# Mutating a nanobody against a VapC45 PIN-like domain

The target is a VapC45 PIN-like domain-containing protein from Micromonosporaceae, and the sequence shown may be just one domain of it. The binder is a nanobody of 112 residues. Every structure and binding effect described here is computed, not measured.

Target sequence: MRPEFLADRNLGKRVVQVLRAAGESVHTLADVFGEGNAQGVEDESWISYAGSRNWVALTKDRRIRHVTREREAVREHDVMLFALANANLGFADMAGAFLLAMPHIHGICAAKPGGSIWVVQRNGAVERIWPQPREWDLRAWP

Starting design: EVQLVESGGGLVQAGGSLRLSCVASGITISNRTMAWYRQPPGNERDWVATIIGSMLLYADSVKGRFTVSRDNAKNTLYLQMNSLEPEDTATYYCWDYKLNIWGQGTLVTVSS

Predicted starting complex, target first:
Amino acid sequence: MRPEFLADRNLGKRVVQVLRAAGESVHTLADVFGEGNAQGVEDESWISYAGSRNWVALTKDRRIRHVTREREAVREHDVMLFALANANLGFADMAGAFLLAMPHIHGICAAKPGGSIWVVQRNGAVERIWPQPREWDLRAWP
Amino acid sequence: EVQLVESGGGLVQAGGSLRLSCVASGITISNRTMAWYRQPPGNERDWVATIIGSMLLYADSVKGRFTVSRDNAKNTLYLQMNSLEPEDTATYYCWDYKLNIWGQGTLVTVSS
């Protein structure tokens, strides 16, 4: 099953357009609520909505690592969230990072790890930052 | 079997030009999402340019100097590199998005 994504508004329309042109199923809050209504949606609310649709969240907002409320929404709603490591990339570099990482992202999504937060690097590396892997988890599982 | 084979790399003086080729076999490249990446010596692989159908995207560091194109009749993706600088020294790789396959790379060395 190919994942469906919900893009945070901070990624911008051009990144979404590139991902869609490459064949990825990417939704936006404007798609869901209409252009004028999306402005008022809180970070916690969009994560809850993604969970209700079994959609995978994409963002560049690295503050999720530091804001407990959003982390708890990710856990509560069983959402996989992928955030760019560098929030200052231009749109083409942001899209390129997600595209390069997409095979790895698809593999992670297929494994169904539950509510989790992952960082996507420019080189396509994807690492879980929450919940952090424990030493025995790394040894015990193939 | 699907293969991507890069060629056209070599040693060139700063300010010079090179054209890299990526010949595909086992797939038809028309309208596919494909990209060029480069790996400078001792560094991480960097994105250079992407073609998605007719849409072209470039890294800021190469915009205006590099051009990606494809020749469907030859089943070949090109990277035209102009105004080369020593910082462009790298192994250049061709990549197909859908299959997630890479070519072997072709080395470009730009001397000052």
């Amino acid at each position: 099953m190919r994942p469906e994504f919900l893009a945070d508004r901070n990624l911008g329309k051009r990144v979404v357009q590139v991902l869609r042109a490459a064949g990825e199923s990417v939704h936006t809050l404007a798609d869901v609520f209409g252009e004028g209504n999306a402005q008022g949606v809180e970070d916690e609310s969009w994560i809850s909505y993604a969970g209700s649709r079994n959609w995978v969240a994409l963002t560049k907002d690295r503050r999720i690592r530091h804001v407990t409320r959003e982390r708890e929404a990710v856990r509560e709603h069983d959402v996989m969230l992928f955030a760019l490591a560098n929030a200052n990339l231009g749109f083409a570099d942001m899209a390129g990072a997600f595209l390069l990482a997409m095979p790895h992202i698809h593999g992670i999504c297929a494994a169904k790890p539950g509510g989790s937060i992952w960082v996507v690097q420019r080189n396509g590396a994807v690492e879980r930052i929450w919940p952090q892997p424990r030493e025995w988890d790394l040894r015990a599982w193939p | 079997e699907v293969q991507l084979v890069e060629s056209g790399g070599g040693l060139v003086q700063a300010g010079g030009s090179l054209r890299l080729s990526c010949v595909a076999s086992g797939i038809t490249i028309s309208n596919r999402t494909m990209a060029w990446y480069r790996q400078p010596p001792g560094n991480e692989r960097d994105w250079v340019a992407t073609i998605i159908g007719s849409m072209l995207l470039y890294a800021d560091s190469v915009k205006g100097r590099f051009t990606v194109s494809r020749d469907n009749a030859k089943n070949t993706l090109y990277l035209q590199m102009n105004s080369l600088e020593p910082e462009d020294t790298a192994t250049y790789y061709c990549w197909d998005y859908k299959l997630n396959i890479w070519g072997q790379g072709t080395l470009v060395t730009v001397s000052s």

Residues are numbered sequentially along each chain, not by an antibody numbering scheme.

The starting design sits on a largely helical, nonpolar patch. From CDR2, Ile52 rests against target Ala21 and Ala22, and Leu57 against target Val18 and Phe91. In CDR3, Trp95 meets target Leu100 and Asn100 meets target Pro103. Tyr97 lies against target Ala22, Leu99 and Met102 and hydrogen-bonds to Glu24 in a target loop.

The framework takes part too. Tyr37 and Trp102 contact target Leu100, Trp47 covers target Ala92 and Asp93, and Glu44 hydrogen-bonds to target Asn123. Each mutant is made from the best design so far and compared with it.

## 1. Threonine 33 to serine

Changing threonine 33 to serine in CDR1 is expected to hurt binding badly. Thr33 only grazes target Ala22, yet the mutant has no reliable placement on the target. So light a contact does not explain the loss. Serine lacks threonine's methyl group, which may help support the neighbouring binder side chains.

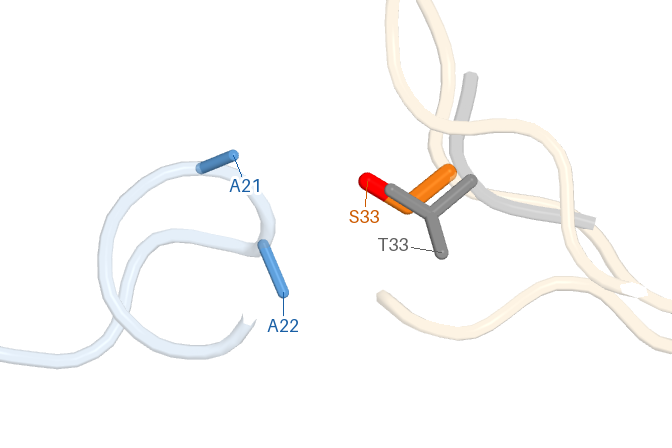
Threonine 33 to serine near target Ala21 and Ala22, with the old side chain gray, the new one orange and the target's residues blue. Here and below, any dashes link polar atoms that lie close in one sampled model; some don't hold up in repeat predictions, and the text doesn't count them.

## 2. Tryptophan 95 to proline

The mutant with tryptophan 95 changed to proline is far inferior by the score. Trp95, at the base of CDR3, lays its broad ring against target Leu100, and with proline no dependable complex is predicted. Proline offers much less nonpolar surface and also restricts the backbone, either of which could be responsible.

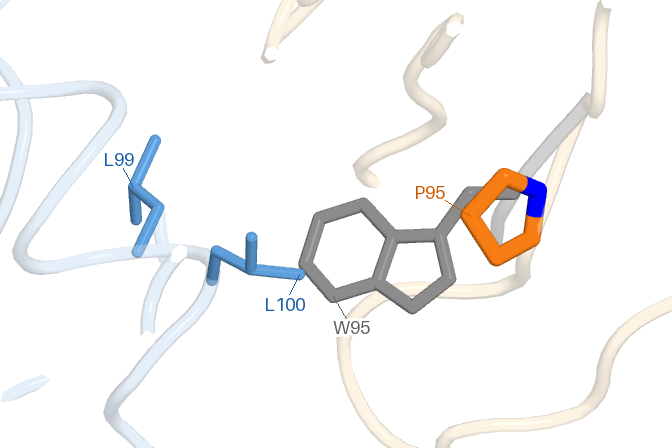
Tryptophan 95 to proline, with target Leu99 and Leu100.

## 3. Tyrosine 97 to lysine

Mutating tyrosine 97 to lysine in CDR3 is expected to hurt greatly. The tyrosine combines nonpolar contact with target Ala22, Leu99 and Met102 with a hydrogen bond to target Glu24. Lysine could in principle pair with that glutamate, but the mutant finds no convincing pose. A flexible, charged chain is probably a poor substitute for the ring.

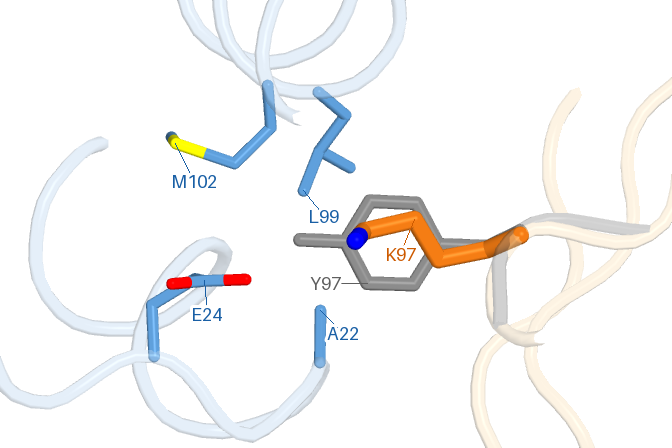
Tyrosine 97 to lysine, laid onto the earlier design's pose, with target Ala22, Glu24, Leu99 and Met102.

## 4. Tyrosine 97 to phenylalanine

By the score, tyrosine 97 to phenylalanine is also far inferior. Phenylalanine keeps a ring that could lie against target Ala22, Leu99 and Met102, yet its placement is uncertain. Only the hydroxyl has been removed, which suggests that the hydrogen bond to target Glu24 matters a great deal.

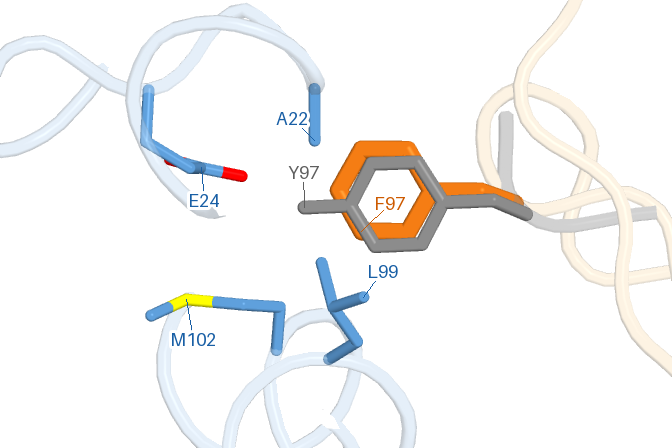
Tyrosine 97 to phenylalanine, with target Ala22, Glu24, Leu99 and Met102.

## 5. Isoleucine 52 to leucine

Replacing isoleucine 52 with leucine in CDR2 is expected to hurt severely. Ile52 sits against target Ala21 and Ala22, whereas the mutant cannot be positioned with confidence. The two side chains are equal in size, but leucine branches farther from the backbone. Shape therefore seems to count against this shallow stretch of helix.

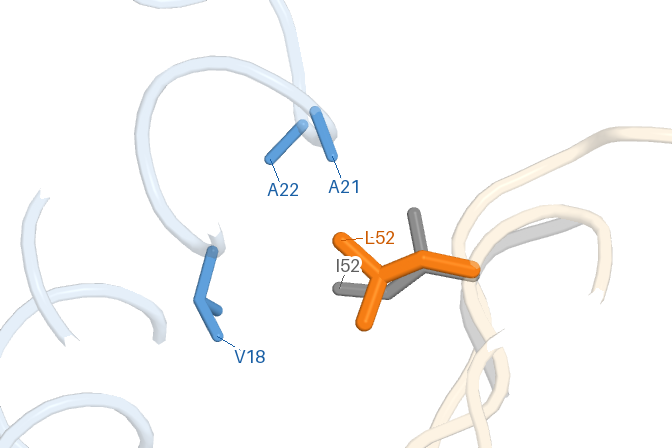
Isoleucine 52 to leucine, with target Val18, Ala21 and Ala22.

## 6. Methionine 55 to tyrosine

Methionine 55 to tyrosine, in CDR2, gives a mutant that is much inferior by the score. Met55 brushes target Gln17, Val18 and Ala21, and no trustworthy pose remains after the mutation. Those faint contacts say little about why, though a rigid ring may not fit where a flexible methionine can.

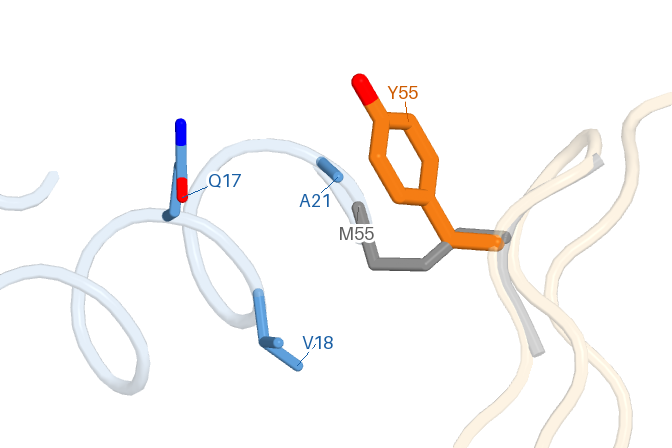
Methionine 55 to tyrosine, with target Gln17, Val18 and Ala21.

## 7. Leucine 57 to glutamate

Changing leucine 57 to glutamate in CDR2 is expected to hurt by a wide margin. Leu57 nestles against target Val18 and Phe91, while the mutant has no settled position. A carboxylate against these nonpolar residues would give up water without gaining a partner, a likely reason for the loss.

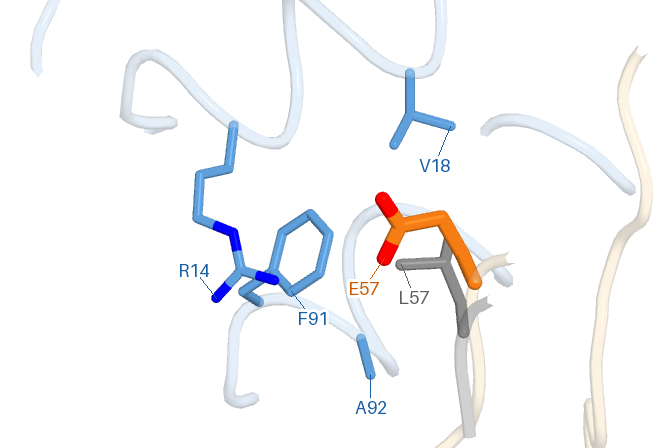
Leucine 57 to glutamate, with target Arg14, Val18, Phe91 and Ala92.

## 8. Tyrosine 97 to valine

With tyrosine 97 changed to valine, the design is far inferior by the score, and its pose is unreliable. Valine is probably too short to span target Ala22, Leu99 and Met102, and its side chain cannot hydrogen-bond to Glu24. Like lysine and phenylalanine, it supplies only part of tyrosine's chemistry.

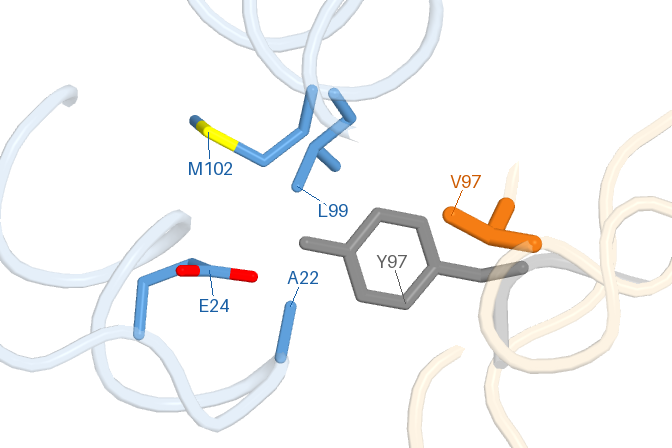
Tyrosine 97 to valine, laid onto the earlier design's pose, with target Ala22, Glu24, Leu99 and Met102.

## 9. Asparagine 100 to tryptophan

Mutating the binder's asparagine 100 to tryptophan is expected to hurt heavily. This CDR3 residue lies against target Pro103. Aromatic rings often stack well on proline, but here no credible complex emerges. The ring may be too bulky, or the loop may depend on asparagine for its shape.

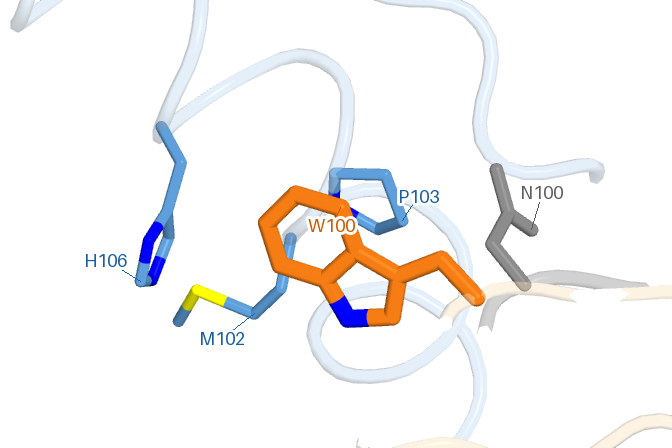
Binder asparagine 100 to tryptophan, with target Met102, Pro103 and His106.

## 10. Isoleucine 52 to methionine

Isoleucine 52 to methionine proves far inferior by the score. The fit against target Ala21 and Ala22 gives way to an uncertain pose. Methionine is nonpolar but long and unbranched. Together with the leucine mutant, this suggests that the position needs a side chain that branches right beside the backbone.

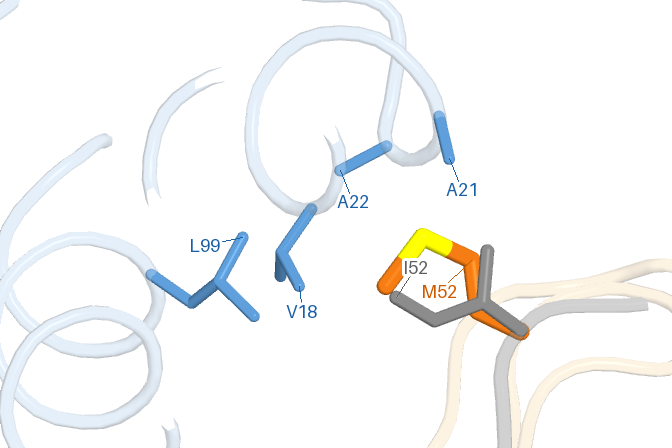
Isoleucine 52 to methionine, with target Val18, Ala21, Ala22 and Leu99.

## 11. Leucine 57 to tryptophan

Swapping leucine 57 for tryptophan is expected to hurt considerably. Tryptophan suits the nonpolar character of target Val18 and Phe91, which leucine contacts, yet the mutant is not reliably placed. It may simply be too large. With glutamate also disfavored, this spot appears to want both moderate size and no charge.

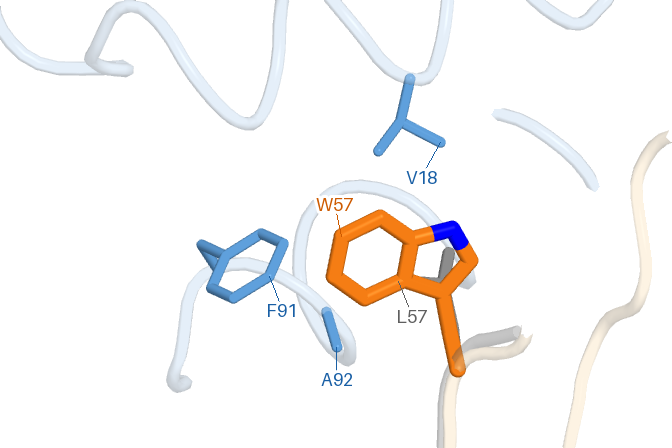
Leucine 57 to tryptophan, laid onto the earlier design's pose, with target Val18, Phe91 and Ala92.

## 12. Asparagine 100 to leucine

Changing the binder's asparagine 100 to leucine makes it far inferior by the score. Asparagine touches target Pro103, but the leucine mutant lacks a dependable pose. Leucine is close to asparagine in size, so bulk alone is unlikely to account for both this and the tryptophan result. The polar amide may itself be useful.

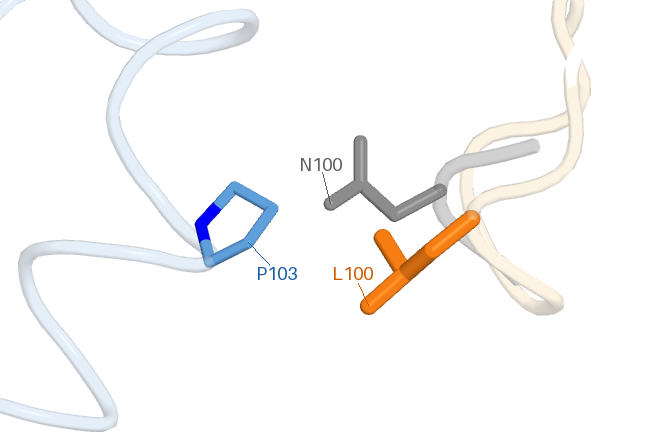
Binder asparagine 100 to leucine, with target Pro103.

## 13. Glycine 53 to arginine

Mutating glycine 53 to arginine in CDR2 is expected to help. Gly53 makes no consistent contact with the target, whereas Arg53 hydrogen-bonds to the backbone of target Ala21. Arginine is long and rich in hydrogen-bond donors, well suited to reaching an exposed backbone carbonyl, and this added link plausibly explains the gain. The mutant becomes the best design so far, and Arg53 is carried forward.

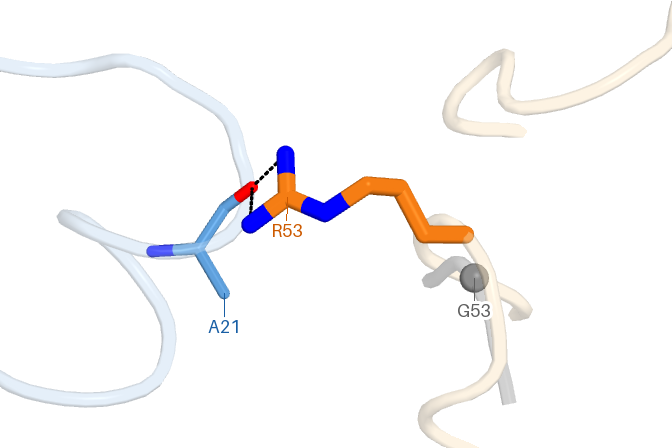
Glycine 53 to arginine, with target Ala21.

## 14. Tryptophan 95 to threonine

On the design carrying Arg53, tryptophan 95 to threonine is expected to hurt greatly. Trp95 contacts target Leu100, but Thr95 has no lasting contact with the target, and the nanobody adopts a different pose. Threonine does not restrict the backbone as proline does, so loss of the large ring is the likelier cause common to both.

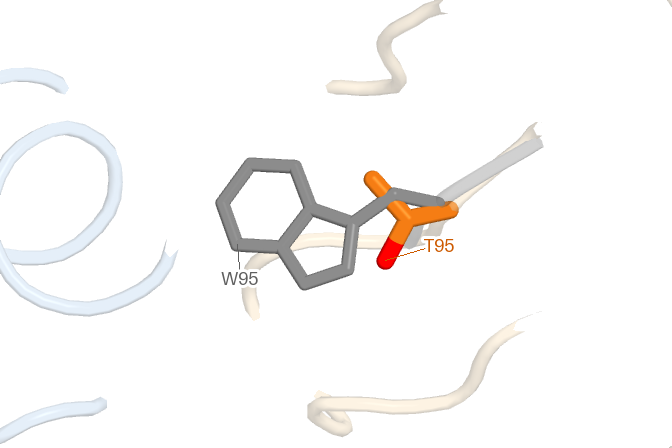
Tryptophan 95 to threonine, with the old binder laid onto the new pose and no target residue close enough to be drawn.

## 15. Isoleucine 52 to valine

The mutant with isoleucine 52 changed to valine is superior by the score. Val52 keeps the contacts with target Ala21 and Ala22. Elsewhere on the binder, Thr33 now presses against target Ala22, and Met55 against target Val18.

Unlike leucine and methionine, valine retains isoleucine's branch beside the backbone, and it is one carbon smaller. That may let the neighbouring residues settle closer to the helix. This mutant, with both Val52 and Arg53, is now the best design so far.

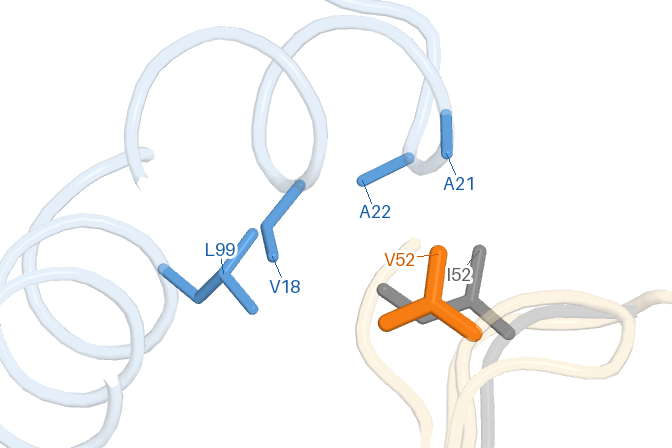
Isoleucine 52 to valine, with target Val18, Ala21, Ala22 and Leu99.

## 16. Asparagine 100 to aspartate

Replacing the binder's asparagine 100 with aspartate is expected to hurt. Asp100 still lies against target Pro103, so the contacts do not explain the decline. Aspartate preserves the shape and is polar, which may be why it costs less than tryptophan or leucine did, but it trades a neutral amide for a charge beside a nonpolar ring. Asn100 stays.

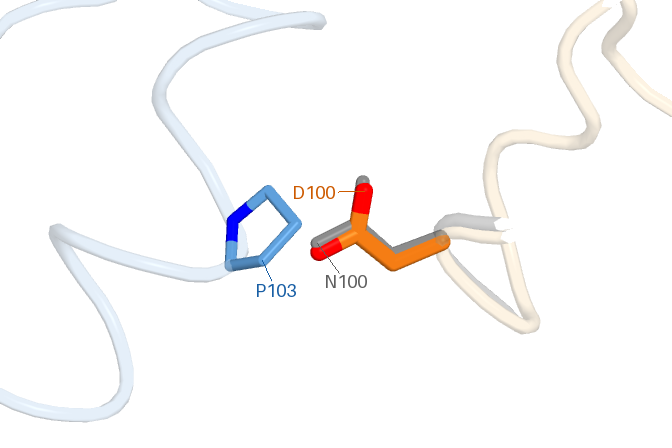
Binder asparagine 100 to aspartate, with target Pro103.

## 17. Tryptophan 95 to leucine

By the score, tryptophan 95 to leucine is far inferior. In the best design so far, Trp95 reaches both Leu99 and Leu100 of the target, and the mutant has no reliable pose. Leucine is nonpolar but, like proline and threonine, much smaller than tryptophan. The breadth of the ring again seems to be what matters.

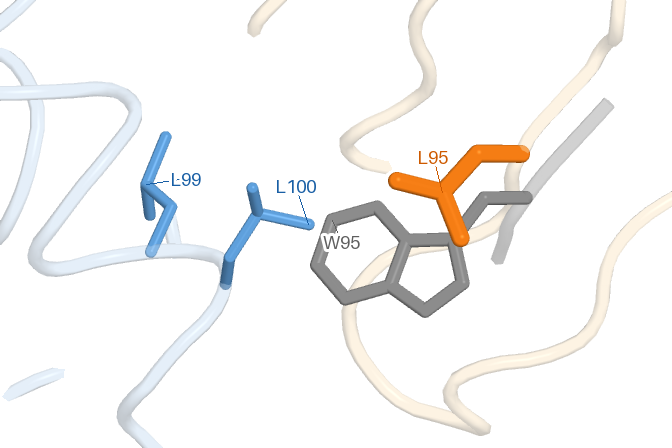
Tryptophan 95 to leucine, with target Leu99 and Leu100.

## The final design

The best design overall carries two mutations, glycine 53 to arginine and isoleucine 52 to valine. It is far superior to the starting design by the score, and its interface is predicted with confidence.

Final design: EVQLVESGGGLVQAGGSLRLSCVASGITISNRTMAWYRQPPGNERDWVATIVRSMLLYADSVKGRFTVSRDNAKNTLYLQMNSLEPEDTATYYCWDYKLNIWGQGTLVTVSS

The original contacts persist, joined by the Arg53 hydrogen bond and closer packing from Thr33, Met55 and Trp95. Framework Asp60 lies near target Asp93, a potentially repulsive pairing that no mutant tests.

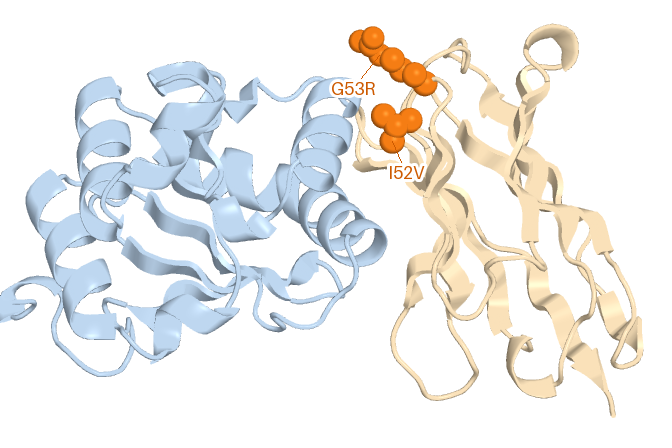
The whole final complex, with the target pale blue, the binder pale orange and the side chains that differ from the start as orange spheres.

## What this target wants from a binder

The predictions favor close-fitting nonpolar side chains across the target's helices, with hydrogen bonds alongside. In CDR3, that means tryptophan at 95 over target Leu99 and Leu100, and tyrosine at 97, whose ring meets target Ala22, Leu99 and Met102 while its hydroxyl can reach Glu24. Binder position 100 does best with asparagine's small, neutral amide beside target Pro103.

In CDR2, the predictions favor compact, branched valine at 52 against target Ala21 and Ala22, arginine at 53 to reach the Ala21 backbone, flexible methionine at 55, and leucine at 57 against target Val18 and Phe91. CDR1 does better with threonine at 33 than with serine. Framework Tyr37, Glu44, Trp47 and Trp102 also form part of the modelled interface, though none is varied.

The predictions disfavor shrinking Trp95, removing the hydroxyl or ring of Tyr97, and putting leucine or methionine at 52. They also argue against large rings at binder positions 55, 57 and 100, negative charge at 57 or 100, and leucine at 100. Even conservative mutations can be costly on this surface, where exact shape appears to matter as much as general chemistry.